# Reading a minibinder's interface with corrinoid adenosyltransferase

The target is corrinoid adenosyltransferase from Alphaproteobacteria.

Target sequence: MKAKLYTRKGDGGKTSLFSGRRAEKFDPRVAAVGDLDELSASIGLARIAYPPSNDLLRSIQRALYVISAIVSAELRSIDVKFDAAEVEALEVEIDRLTAELPELSEFILPGDAEPSCRLHMTRAVARRAERAVAALAEPAPPKSVLAYLNRLSDLLFVMGRQADHTQGKEDVTQHA

Starting minibinder, the first reference: GNKEKIAELMEILEDILKNNDFGKIEKVLDLVEEIAELADKDDKEDVETVIKALYLLGMYLLYN

A model of the two together, with the target as the first chain:
């Protein structure tokens, strides 16, 4: 059944269907959808751990829902637009949070409290999802999608700093 | 019209996802193309329906 996966061509029947399904699971676009799904789940955990950014993180989950649809649309060349204003919205938030934070955050270790730990993990997942989406070709993903994922990593970093700055310094660094 | 057809296709897609029916993958792909062709790209509700259908397709392929 699967044994002819690497010996063949186009076929029909149940064996071909199951072989095709296995190949589709390893398709880079399906893998990218999986990384985006994990990212959304990770944001869900971060949202619960860090209520001050709950609404912003929910809006990001909604944007990732659209991005997942776009990556899925590429399997059949269906055109779905991603609004460039979504990227600008992230940039506005990055700038706002950065302005509230001190320049010398190297005195605060990333992940000193649970919220920042979850935001740091989410940033790592976002970077992996960005690589998976960026690796897609023919067609390449929309530039606004790639910009969004890139900016999301930056936002998660400054949000993690905010979380440590607001909550964790007294509770987390008392022995450091 | 479009709304009735789209609603029917969305129900079928959700049933496929619930039953984890591997034999329907070609039907799912055809349904999503049909939804995308029927949707009015300037109608917010139609656009949201296409997005939902494509999202569910991606989840179906990922988990089946």
């Amino acid at each position: 059944m699967k044994a002819k996966l690497y010996t063949r061509k186009g076929d029909g029947g149940k064996t071909s269907l199951f072989s095709g399904r296995r190949a589709e699971k390893f398709d880079p676009r399906v893998a990218a959808v999986g990384d985006l799904d994990e990212l959304s789940a990770s944001i869900g955990l971060a949202r619960i751990a860090y209520p001050p950014s709950n609404d912003l993180l929910r809006s990001i989950q909604r944007a990732l829902y659209v991005i997942s649809a776009i990556v899925s649309a590429e399997l059949r060349s269906i055109d779905v637009k991603f609004d460039a204003a979504e990227v600008e919205a992230l940039e506005v938030e990055i700038d706002r949070l950065t302005a509230e934070l001190p320049e010398l955050s190297e005195f605060i270790l990333p992940g000193d409290a649970e919220p920042s730990c979850r935001l740091h993990m989410t940033r790592a997942v976002a970077r992996r999802a960005e690589r998976a989406v960026a690796a897609l070709a023919e067609p390449a993903p929309p530039k606004s999608v790639l910009a969004y994922l890139n900016r999301l990593s930056d936002l998660l970093f400054v949000m993690g700093r905010q979380a440590d700055h607001t909550q964790g310094k007294e509770d987390v660094t008392q022995h450091a | 019209g479009n709304k009735e057809k789209i609603a029917e296709l969305m129900e079928i897609l959700e049933d496929i996802l619930k039953n984890n029916d591997f034999g329907k993958i070609e039907k799912v792909l055809d349904l999503v193309e049909e939804i995308a062709e029927l949707a009015d790209k300037d109608d917010k509700e139609d656009v949201e329906t296409v997005i939902k259908a494509l999202y569910l397709l991606g989840m179906y392929l990922l988990y089946n």

Every structure and outcome here is a computed prediction, not a laboratory measurement.

## 1. Glu33Gly/Lys52Met

The mutant Glu33Gly/Lys52Met shows a large loss in predicted affinity. In the reference, binder Glu33 on helix 2 forms a salt bridge with target Arg76 and rests against Ile78, while binder Lys52 only grazes target Tyr65. The mutant cannot be placed reliably. Losing the glutamate is a plausible cause, though Met52 may contribute.

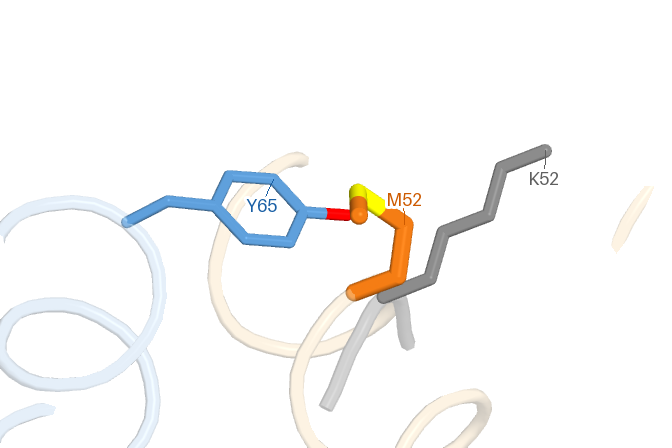
Lys52Met overlaid on the reference pose, with the old side chain gray, the new one orange and target Tyr65 blue. The close-ups each come from a single predicted structure, whose polar contacts are dashed; the text counts only contacts that most of the models share.

## 2. Glu33Tyr/Val50Trp

The predicted effect of Glu33Tyr/Val50Trp on binding is strongly unfavorable. Tyrosine lacks the charge to pair with target Arg76, and tryptophan adds bulk where helix 3's Val50 brushes target Val80. Either could explain why no dependable pose emerges.

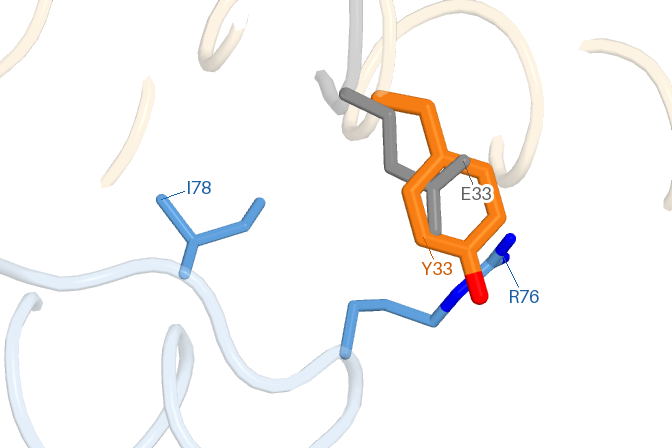
Glu33Tyr on the reference pose, beside target Arg76 and Ile78.

## 3. Glu33Arg/Tyr63Trp/Asn64Asp

Swap in Glu33Arg/Tyr63Trp/Asn64Asp and the design is predicted to bind far more weakly. Its placement is uncertain, but arginine may repel target Arg76, and tryptophan may forfeit binder Tyr63's hydrogen bond to target Asp37. The binder's terminal Asn64 only skims target Lys25 in the reference.

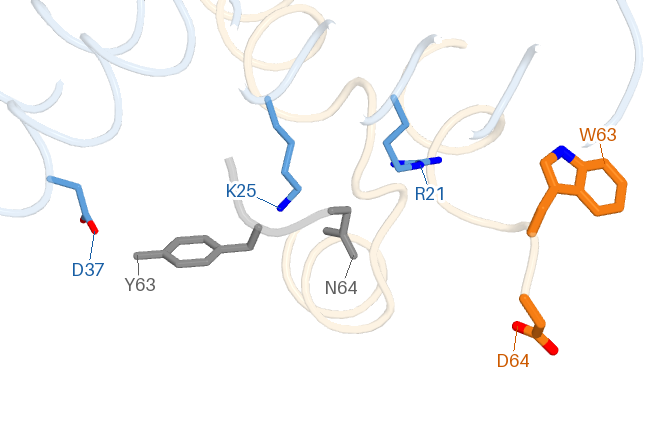
Tyr63Trp and Asn64Asp on the reference pose, with target Arg21, Lys25 and Asp37.

## 4. Ile51Gly/Met59Tyr

After Ile51Gly/Met59Tyr, computed affinity is much lower. On the reference's helix 3, Ile51 nestles against target Tyr65 and Val66, and Met59 against target Asp37. The mutant has no clear pose. Glycine removes hydrophobic surface and tends to loosen helices, while tyrosine may fit less easily than flexible methionine.

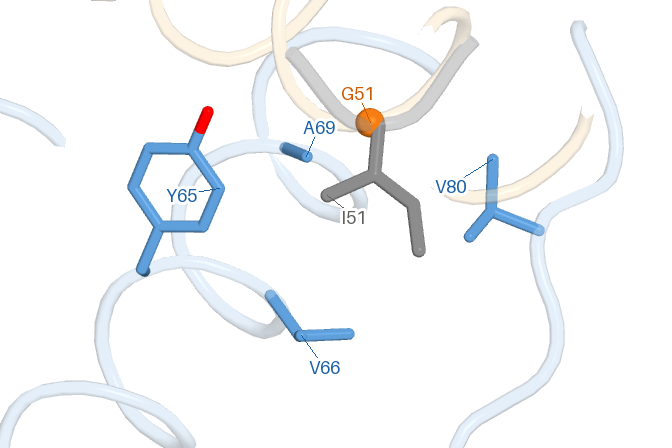
Ile51Gly on the reference pose, with target Tyr65, Val66, Ala69 and Val80.

## 5. Ile25Val/Gly58Ser

With Ile25Val/Gly58Ser, the binder is expected to hold the target less firmly. Binder Ile25 has no consistent target contact, whereas Gly58 lies just within reach of target Val33 and Ser72. Serine may crowd that gap, but the mutant's geometry is too uncertain to tell.

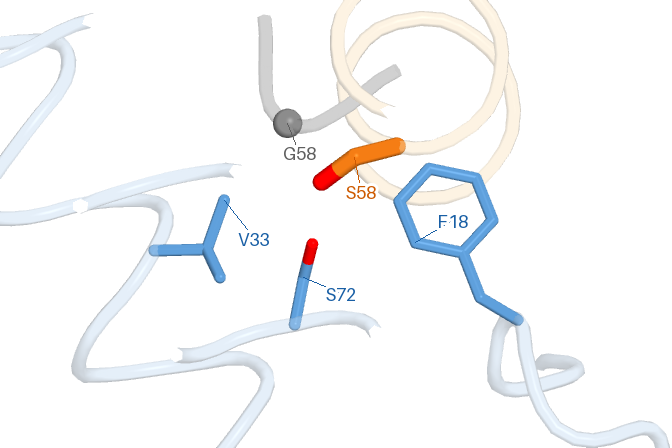
Gly58Ser with target Phe18, Val33 and Ser72.

## 6. Glu33Tyr/Asn64Asp

Under Glu33Tyr/Asn64Asp, the modelled interface becomes much weaker. No convincing pose remains. Losing the salt bridge to target Arg76 seems a likelier cause than disturbing the faint contact with target Lys25, although neither mutation is tested alone.

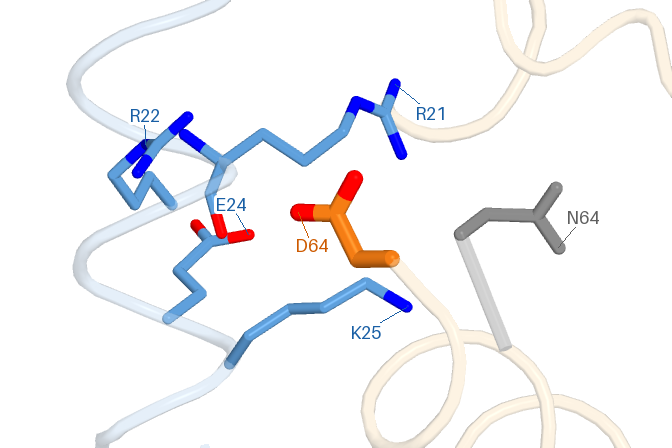
Asn64Asp on the reference pose, with target Arg21, Arg22, Glu24 and Lys25.

## 7. Ile25Val/Val50Phe/Leu62Ala

Ile25Val/Val50Phe/Leu62Ala brings a gain in predicted affinity and becomes the reference. The binder shifts, bringing Val25 against target Arg21, while the larger Phe50 makes fuller hydrophobic contact with target Val80. Ala62 only skims target Val30, Val33 and Gly34, which leucine covered.

Elsewhere, binder Tyr63 settles against target Asp37, and binder Asp30 loses its salt bridge to target Arg76. No single mutation can take credit for this trade.

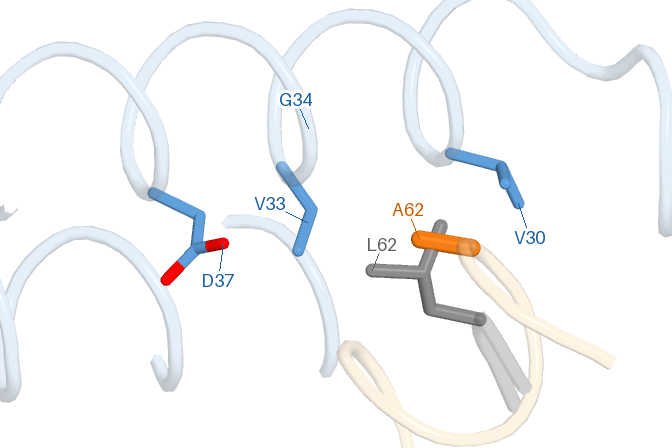
Leu62Ala with target Val30, Val33, Gly34 and Asp37.

## 8. Met59Asn/Ala62Ile

The computed effect of Met59Asn/Ala62Ile on binding is highly unfavorable. The binder no longer docks convincingly. Short, polar asparagine may lose methionine's packing against target Asp37, and isoleucine may sit awkwardly by target Val30, Val33 and Gly34.

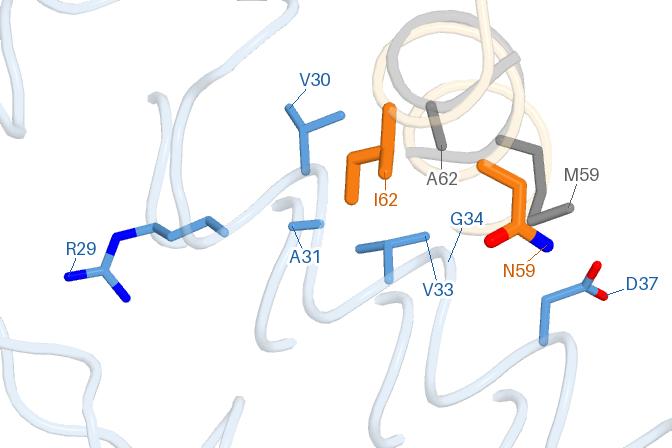
Met59Asn and Ala62Ile on the reference pose, with target residues including Val30, Val33, Gly34 and Asp37.

## 9. Glu26Asp/Leu29Phe

Introduce Glu26Asp/Leu29Phe and the prediction is a much weaker binder. On the reference's helix 2, Glu26 forms a salt bridge with target Arg21, and Leu29 leans on target Arg76. A shorter acid and a bulkier ring could upset these contacts, though there is no reliable pose to check.

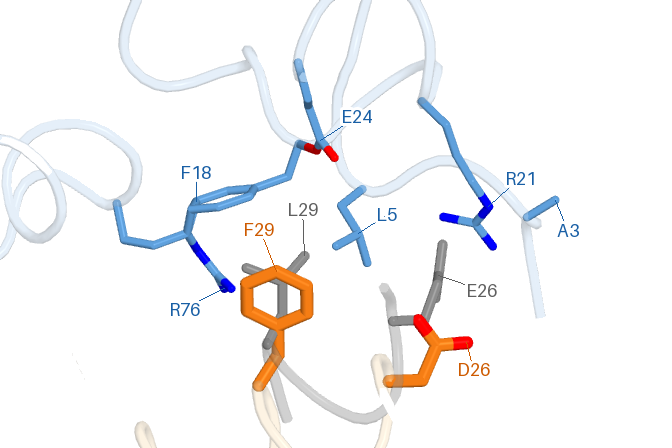
Glu26Asp and Leu29Phe on the reference pose, with target residues including Phe18, Arg21 and Arg76.

## 10. Glu26Asp/Ala62Leu

After Glu26Asp/Ala62Leu, predicted affinity is lower. The binder moves: Asp26 pairs with target Arg22 in place of Arg21, and Leu62 presses on target Gly34 and Asp37. Target Phe18 and Phe26 gain contacts, but binder Ile51 leaves target Val66, and binder Gly58 loses a backbone hydrogen bond to target Ser72. Those losses along helix 3 may outweigh the gains.

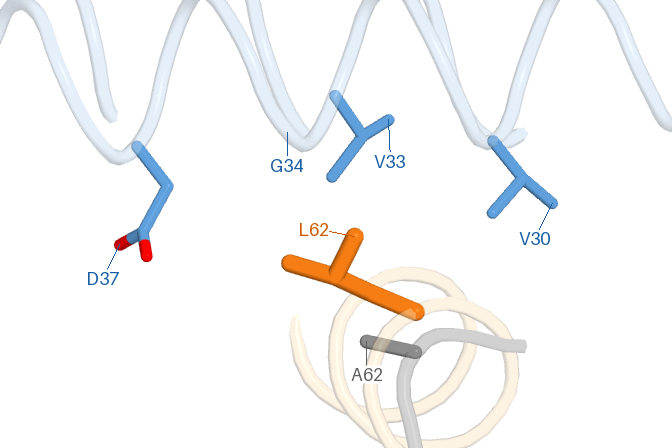
Ala62Leu, with the reference laid onto the mutant's pose, beside target Val30, Val33, Gly34 and Asp37.

## 11. Glu26Asp/Leu29Phe/Gly58Ser

With Glu26Asp/Leu29Phe/Gly58Ser, the binder's modelled grip is far looser. The reference uses these positions to contact target Arg21, Arg76 and Ser72, respectively, while the mutant's placement is unresolved. The first two mutations already fare badly together, so this says little about serine.

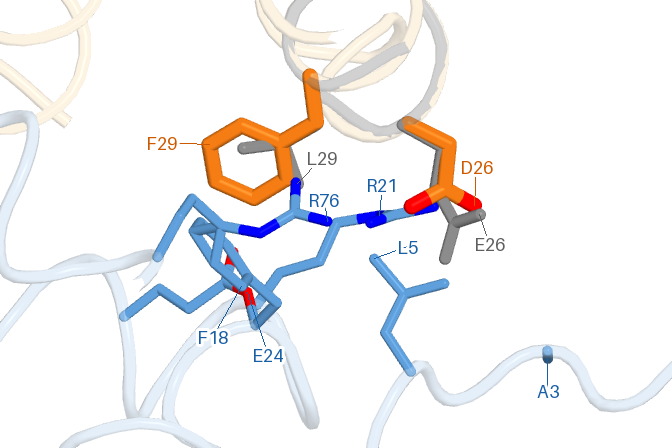
Glu26Asp and Leu29Phe from the triple mutant on the reference pose, with target residues including Arg21 and Arg76.

## 12. Tyr55Thr/Gly58Leu

Under Tyr55Thr/Gly58Leu, the interface is predicted to weaken sharply. No trustworthy pose results. Threonine probably cannot replace the broad ring lying against target Tyr65 and Ser68, and leucine may obstruct the binder backbone's approach to target Ser72.

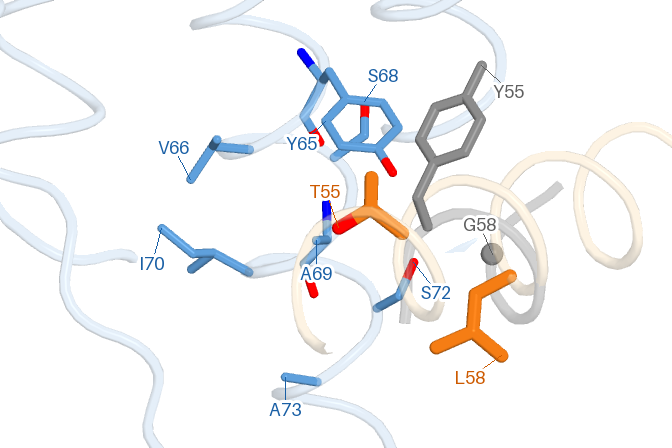
Tyr55Thr and Gly58Leu on the reference pose, with target residues including Tyr65, Ser68 and Ser72.

## 13. Phe50Val/Leu54Ser

Phe50Val/Leu54Ser gives a large gain in predicted affinity and becomes the reference. The restored Val50 merely brushes target Ile78 and Val80, giving up phenylalanine's fuller contact with Val80. Ser54 keeps leucine's packing against target Ala69 and Ala73 but lacks its backbone hydrogen bond to Ser72. Binder Tyr55 now also reaches target Ala69.

Smaller side chains may let helix 3 seat better, though the contacts alone do not explain so large a gain.

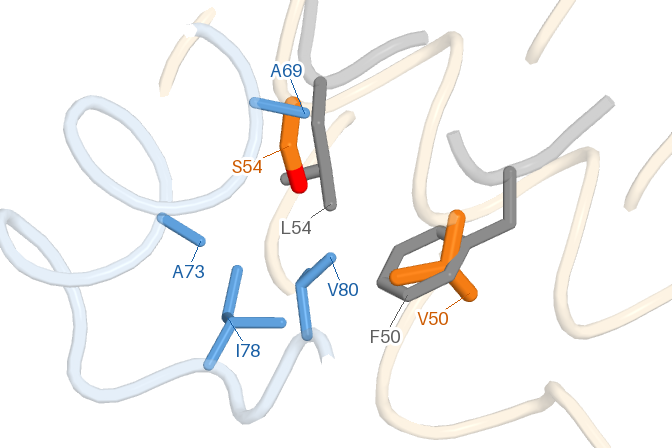
Phe50Val and Leu54Ser with target Ala69, Ala73, Ile78 and Val80.

## 14. Gly58Phe/Met59Asn

Gly58Phe/Met59Asn has a very unfavorable effect on predicted binding. The binder's position becomes uncertain. Phenylalanine may not fit where glycine skims target Val33 and Ser72, and asparagine may sacrifice methionine's contact with target Asp37.

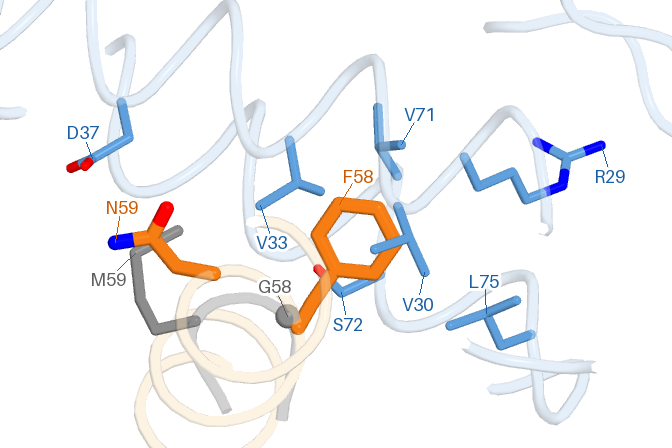
Gly58Phe and Met59Asn on the reference pose, with target residues including Val33, Asp37 and Ser72.

## 15. Ala36Thr/Asn64Tyr

Swap in Ala36Thr/Asn64Tyr and the design is expected to bind far more weakly. On helix 2, Thr36 rests against target Ile78 as alanine does, and neither residue at binder position 64 has a lasting target contact. These contacts leave the loss unexplained.

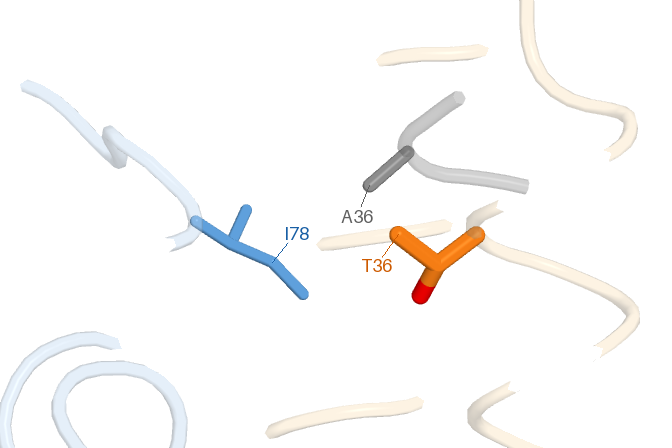
Ala36Thr beside target Ile78.

## 16. Glu26Asp/Ala62Val

After Glu26Asp/Ala62Val, computed affinity is higher, and this mutant becomes the reference. In the outgoing reference, Glu26 no longer has a steady partner, and Asp26 only grazes target Ser19. Val62 turns alanine's glancing contact into packing against target Val33 and Gly34. Valine plausibly suits this patch, although its contribution is not isolated.

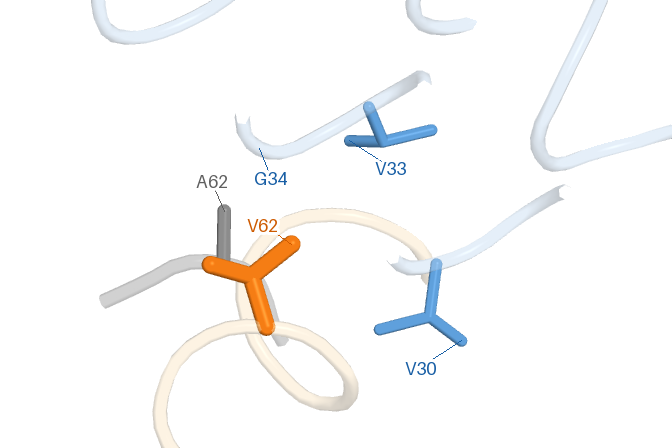
Ala62Val with target Val30, Val33 and Gly34.

## 17. Phe22Val/Glu33Gly/Ser54Ala

With Phe22Val/Glu33Gly/Ser54Ala, the binder is predicted to hold on much less firmly. The pose changes, and binder loop position 22 trades a faint contact with target Thr7 for one with Phe18. Gly33 loses glutamate's packing against target Arg76. Ala54 keeps target Ala69 and regains the backbone hydrogen bond to Ser72, but leaves Ala73. The lost packing may matter more than that bond.

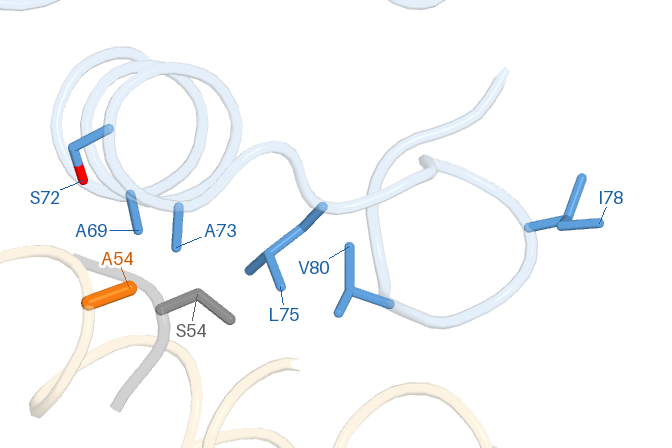
Ser54Ala with target residues including Ala69, Ser72 and Ala73.

## 18. Val32Ala/Ala36Leu

Under Val32Ala/Ala36Leu, the computed interface becomes far weaker. Ala32 loses valine's light contact with target Ile78, while Leu36 still lies against that residue. The contacts explain little, though both larger replacements for binder Ala36 appear in much poorer mutants, suggesting limited room.

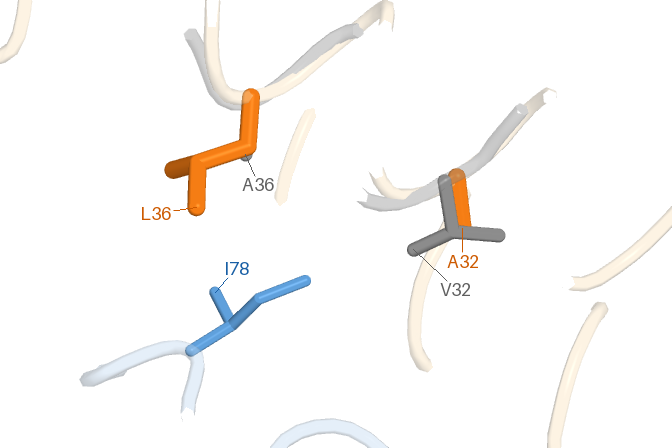
Val32Ala and Ala36Leu beside target Ile78.

## What this target wants from a binder

The best design overall is mutant 16, which differs from the start by Ile25Val/Glu26Asp/Leu54Ser/Leu62Val. It has a confidently modelled interface and far better predicted binding than the start.

Final sequence: GNKEKIAELMEILEDILKNNDFGKVDKVLDLVEEIAELADKDDKEDVETVIKASYLLGMYLVYN

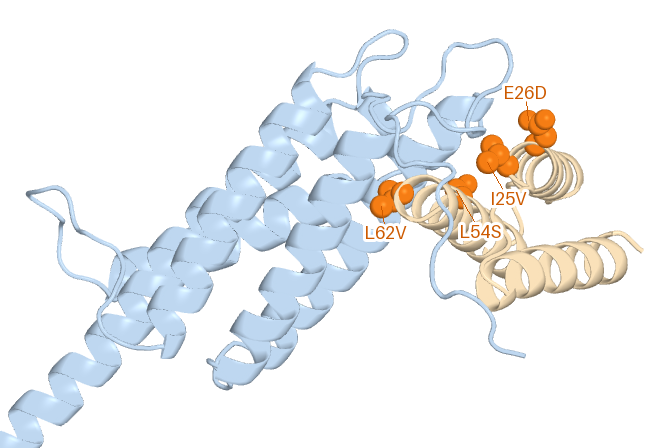
The final complex, with the target pale blue, the binder pale orange and side chains that differ from the start as orange spheres.

The predictions favor an interface carried mainly by binder helix 3, mixing large and small side chains. Among the large ones, hydrophobic Ile51 meets target Tyr65 and Val66, and aromatic Tyr55 covers target Tyr65, Ser68 and Ala69. Binder Met59 and Tyr63 lie against target Asp37, with the tyrosine adding a hydrogen bond. Binder Leu61 covers target Val30, and binder Lys52 makes a backbone hydrogen bond with target Tyr65.

The favored small residues are Ser54 against target Ala69 and Ala73, Gly58 near target Val33 and Ser72, and Val62 against target Val33 and Gly34. On binder helix 2, the predictions favor Leu29 and Glu33 against target Arg76, and a compact Ala36 beside target Ile78.

Because mutations always come in groups, the warnings are inferences. The predictions disfavor replacing binder Glu33 with glycine, tyrosine or arginine, enlarging Leu29, Ala36 or Gly58, trimming Ile51 or Tyr55, and exchanging Met59 for asparagine or tyrosine.